Our target was a DUF2384 domain-containing protein from Bacteroidota, or possibly one domain of it, with this sequence: MKIIKNGISKTYLEVLKKATSLDYDSLAGALSVTRATLINKKGTEKFSGQISERIVSLADLYSFGYEVFEDKDRFNKWMFIPNQALGGLAPFDIVDNYYGREEIRSLIGRVAYGVYS

Its site combined a largely hydrophobic helical surface with loops, including the stretch at its N-terminus. We began from a 74-residue minibinder: MAKDIKAPFRFLKRYFLDELEEAKEEGKVTLENVKTMREDFFEAFDFFEDEEDVAEELEAFEEYFDELEEEYAQ

The binder's first helix lay across target Y12, V15, L16, A19, V56 and A59, while its second helix and the following loop met target I3, I8, T11, T44 and K46. All structures and binding outcomes here were computed, and none was measured.

## Variant 1: F11Y

F11Y added a hydroxyl to a first-helix ring that rested against target L16, A19, A59, S63 and Y66. Compared with the starting design, the variant showed a predicted loss of affinity. It could not be placed reliably on the target, so we could only infer that a polar tip suited this mostly nonpolar patch poorly.

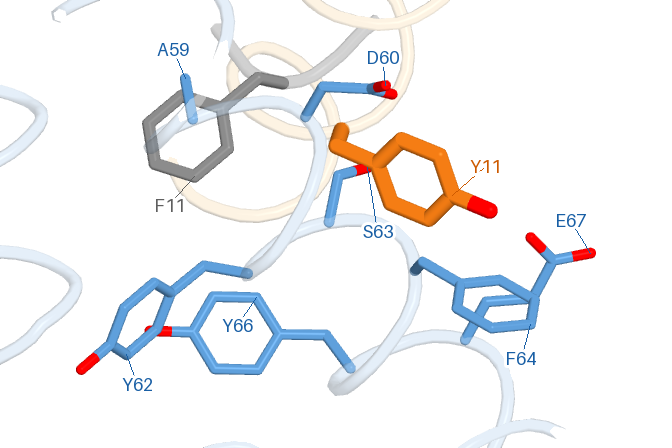
F11Y laid onto the earlier pose, with the old side chain gray, the new one orange, and target residues including A59, S63 and Y66 blue. Only one of the repeated predictions is pictured each time, with dashes for its possible hydrogen bonds; a bond that most other predictions lack is treated as absent in the text.

## Variant 2: P8A

P8A replaced a first-helix proline that touched target I3, Y12 and V56 and made a backbone hydrogen bond to Y12. The complex was predicted to hold more tightly, and this became the current lead. Alanine kept all but the I3 contact. Elsewhere, binder D18 gained a salt bridge to target K72, though binder F48 left target I3 and binder D4 neared the like-charged target E53. Alanine may have let the helix settle more comfortably.

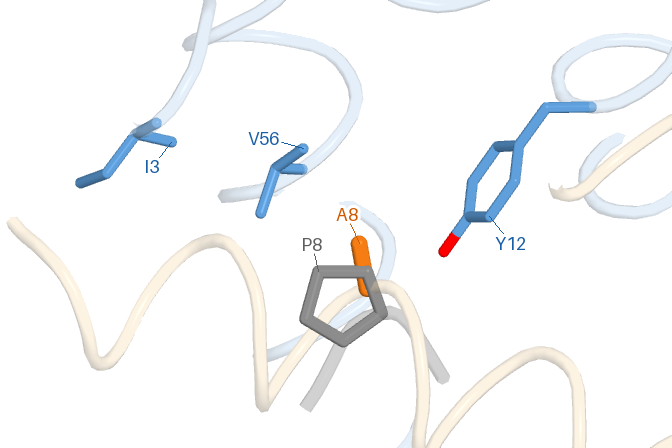
P8A with target I3, Y12 and V56.

## Variant 3: A44Q

In the second helix, A44Q lengthened a residue that nestled against target T11 and Y12, with a backbone hydrogen bond to target S9. The modelled interaction was far weaker than the current lead's. Glutamine still reached S9 and T11 but lost Y12, and neighbouring contacts broke, including the salt bridge from binder D46 to target K46. Its bulk probably crowded a close fit.

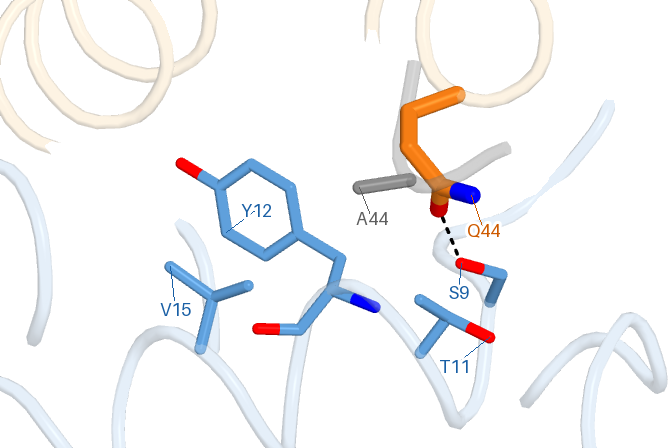
A44Q with target S9, T11, Y12 and V15.

## Variant 4: E51D

E51D shortened a loop residue that only grazed target K2. This variant and the current lead were predicted to bind about equally, so the lead stayed. Aspartate merely brushed target I3, suggesting that little depended on this acid's length.

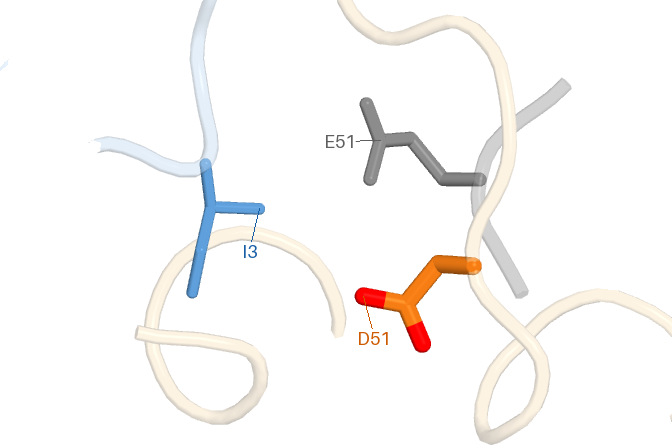
E51D near target I3, with the old binder laid onto the new pose.

## Variant 5: F11E and Y15F

Next came two first-helix substitutions. F11E replaced the ring against target L16, A19 and A59, and Y15F took the hydroxyl off the ring against target V15 and A19. Predicted affinity fell far below the current lead's, and no dependable pose emerged. Burying a charge among hydrophobic residues was the likelier cause, although neither substitution was tested alone.

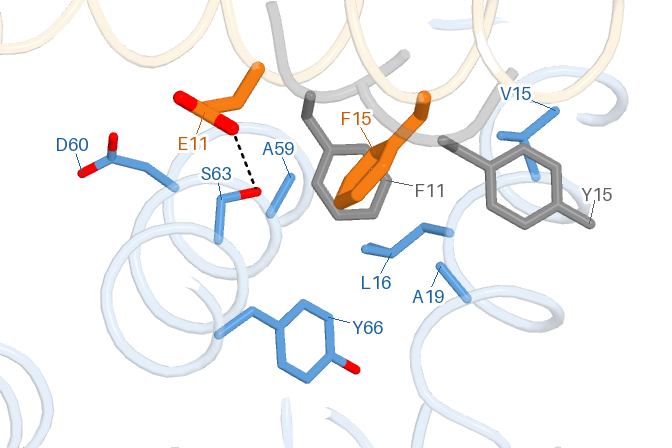
F11E and Y15F with target residues including V15, L16, A19 and A59.

## Variant 6: F16V

F16V shrank a first-helix side chain that leaned on target V15. The computed complex was less tight than the current lead's. Valine made no lasting contact, and binder E43 lost target T11. Presumably valine was too short, and its branching may also have suited the helix less.

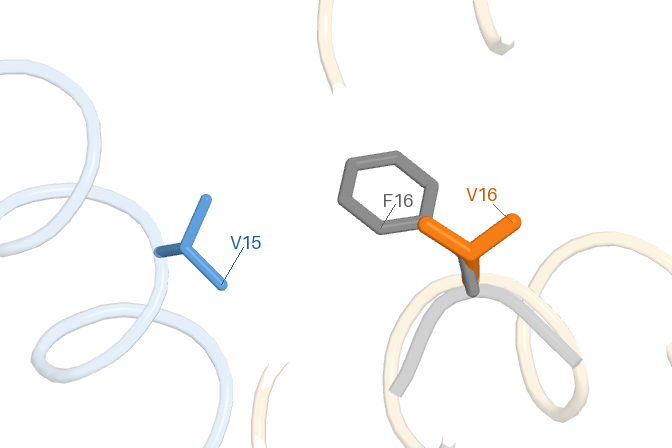
F16V with target V15.

## Variant 7: A2K and D46L

In the binder's loops, A2K changed a residue without a regular partner, and D46L replaced the acid paired with target K46. The predicted interaction was weaker than the current lead's. Neither new residue held onto the target, and binder D18 also parted from target K72. The lost salt bridges offered a plausible reason, though A2K may have contributed.

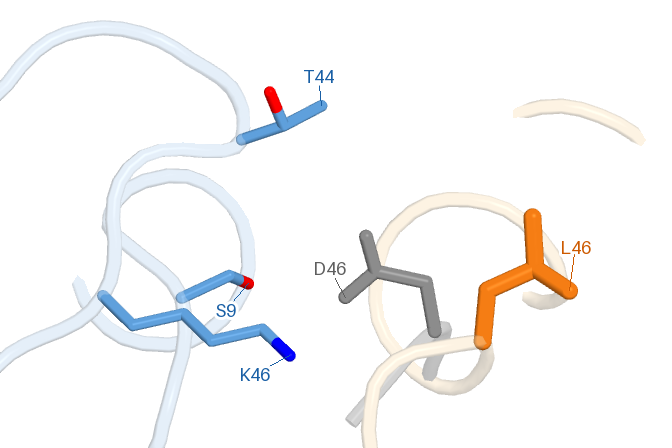
D46L with target S9, T44 and K46.

## Variant 8: F47L

F47L replaced a loop aromatic lying against target I8 and Y12. So how did it compare with the current lead? Predicted binding was about the same, and the lead stayed. Leucine kept only I8, which suggested that the ring was dispensable.

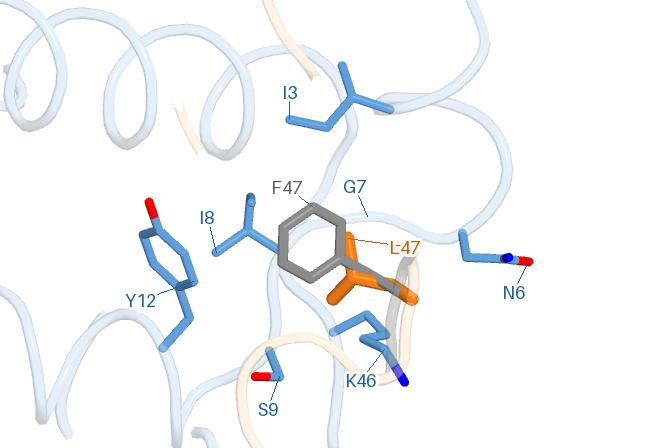
F47L with target residues including N6, I8 and Y12.

## Variant 9: E43D

E43D shortened a second-helix acid that met target T11 and T44. Computed affinity was essentially unchanged, and the substitution was not kept. Aspartate only skimmed target S9, T11 and T44. As in the previous variant, the bridge from binder D18 to target K72 disappeared, apparently at little cost.

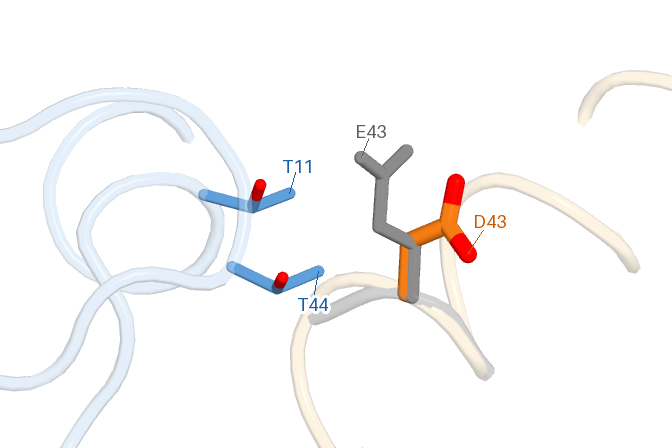
E43D with target T11 and T44.

## Variant 10: F11W and F47Y

F11W enlarged the ring against target L16, A19 and A59, while F47Y added a hydroxyl to the ring against target I8 and Y12. The complex was predicted to be far less tight than the current lead's. Tryptophan additionally reached target Y12, V15 and S63, and tyrosine moved to target I4. Touching more residues may have come with a poorer fit, but the two effects could not be separated.

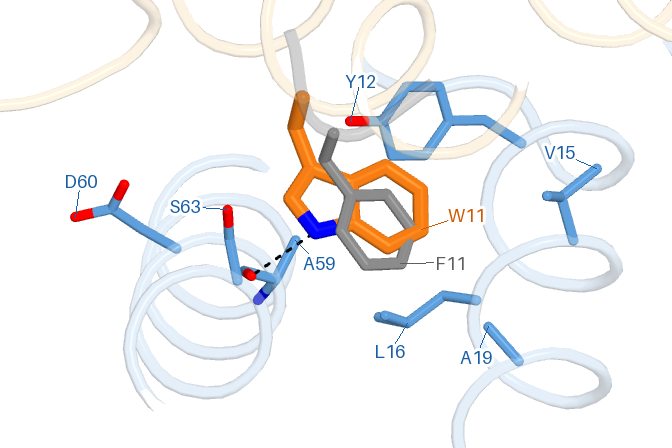
F11W with target residues including Y12, L16, A19 and A59.

## Variant 11: M1S and K3Y

At the binder's N-terminus, M1S replaced a methionine that grazed target I3, and K3Y replaced a lysine with no stable contact. The modelled interaction was stronger, and both joined P8A in the current lead. Neither new residue engaged the target consistently. Binder F47 traded target Y12 for N6, and binder D4 no longer sat near target E53. Reduced repulsion may have helped, but the contacts gave no clear explanation.

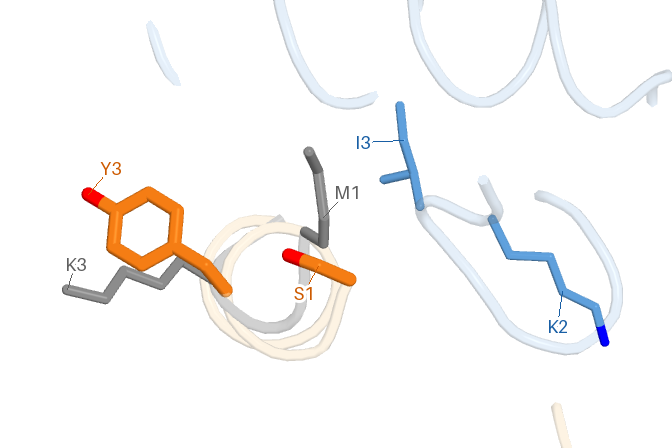
M1S and K3Y with target K2 and I3.

## Variant 12: R10L

R10L removed a first-helix charge that only just reached target D60. Variant and current lead were expected to bind about equally, so arginine stayed. Leucine found no steady partner, and the arginine's fleeting contact had probably contributed little.

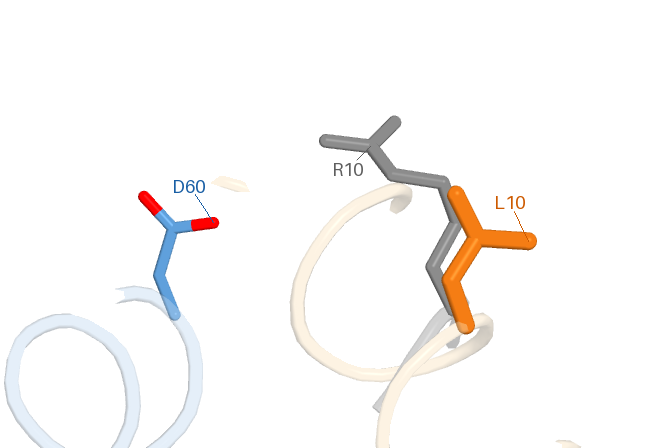
R10L with target D60.

## Variant 13: E22K and F47G

E22K reversed a first-helix charge with no lasting target contact, and F47G removed the ring then resting on target I4 and N6. The binder showed a large predicted gain in affinity and became the current lead.

Binder K22 remained unengaged, while G47 made a backbone hydrogen bond to target N6. Nearby, binder E43 hydrogen-bonded to target T11, binder D46 met target T44, and binder F48 settled on target I4. Glycine's flexibility may have let the loop fit more closely, although the charge reversal could have shared the credit.

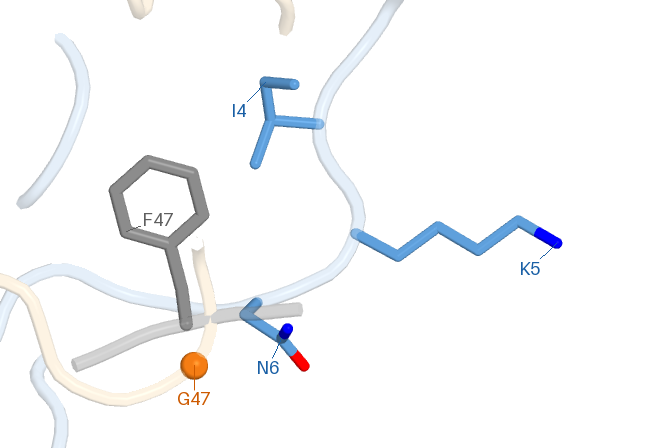
F47G with target I4, K5 and N6.

## Variant 14: A44Q

A44Q was now made beside the glycine-containing loop, where alanine still contacted target S9, T11 and Y12. The predicted complex was less tight than the current lead's. Glutamine hydrogen-bonded to target G7 and S9 and touched I8 and Y12, but the pose shifted. Binder Y3, Y15 and F16 lost target I4, K18 and V15, respectively, so making room apparently cost more than the new bonds returned.

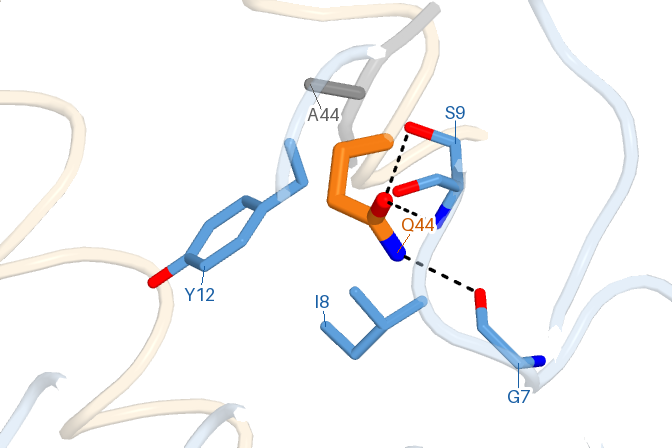
A44Q with target G7, I8, S9 and Y12, the old binder laid onto the new pose.

## Variant 15: A44Q and E52P

Here A44Q, at that same contact with target S9, T11 and Y12, came with E52P, at a loop position without a steady partner. The computed interaction was weaker than the current lead's. Glutamine repeated its contacts from the previous variant, and proline added none. Binder F16 again lost target V15, and binder E43 lost its hydrogen bond to target T11. Crowding at position 44 remained the likely reason.

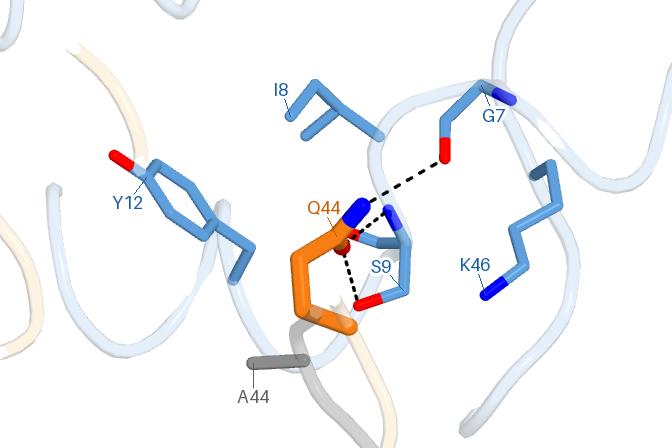
A44Q with target G7, I8, S9, Y12 and K46.

## Variant 16: I5V

I5V trimmed a first-helix residue lying against target I4. Set against the current lead, it was predicted to bind about the same and was not kept. Valine lost the contact, which seemed to matter little.

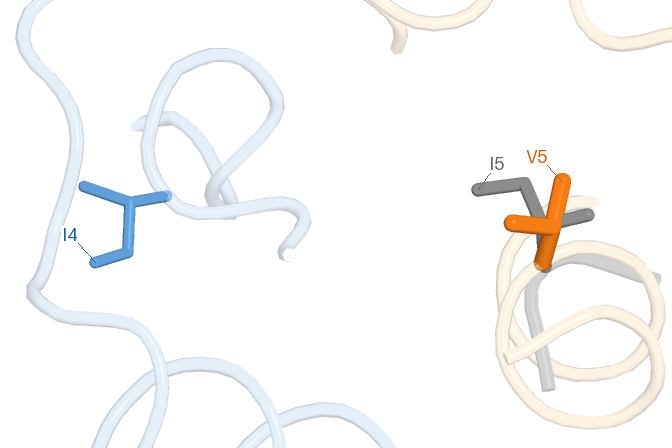
I5V with target I4.

## The resulting design

The best design was variant 13, carrying M1S, K3Y, P8A, E22K and F47G, and predicted to bind far better than the start: SAYDIKAAFRFLKRYFLDELEKAKEEGKVTLENVKTMREDFFEAFDGFEDEEDVAEELEAFEEYFDELEEEYAQ

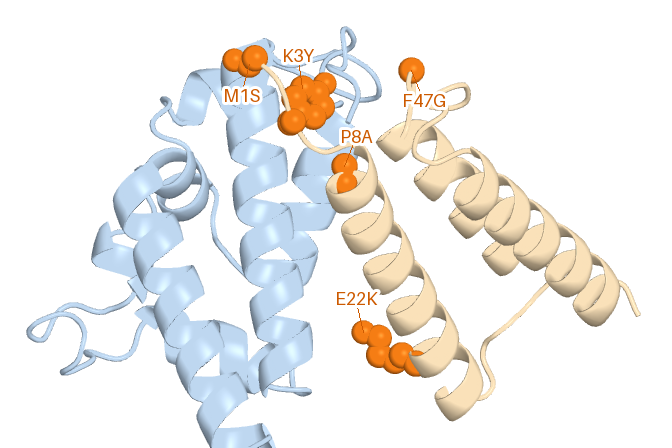
The final complex, with the target pale blue, the binder pale orange, and side chains that differ from the start as orange spheres.

So what did this target want? On the binder's first helix, the predictions favored alanine over proline at 8, against target Y12 and V56. They favored phenylalanine at 11, against target L16, A19 and A59, and at 16, against target V15, with binder Y15 packed alongside.

Further along, they favored a small residue at binder 44 and, on evidence from paired substitutions, an acid at 46 facing target K46 and glycine at 47 beside target N6. In the confidently modelled final complex, binder Y3 and F48 both lay against target I4 and I8, though neither ring's contribution was isolated.

Binder positions 5, 10, 43 and 51 tolerated the substitutions tried. The predictions argued against a more polar or larger residue at 11, valine at 16, and glutamine at 44, even when it brought new hydrogen bonds.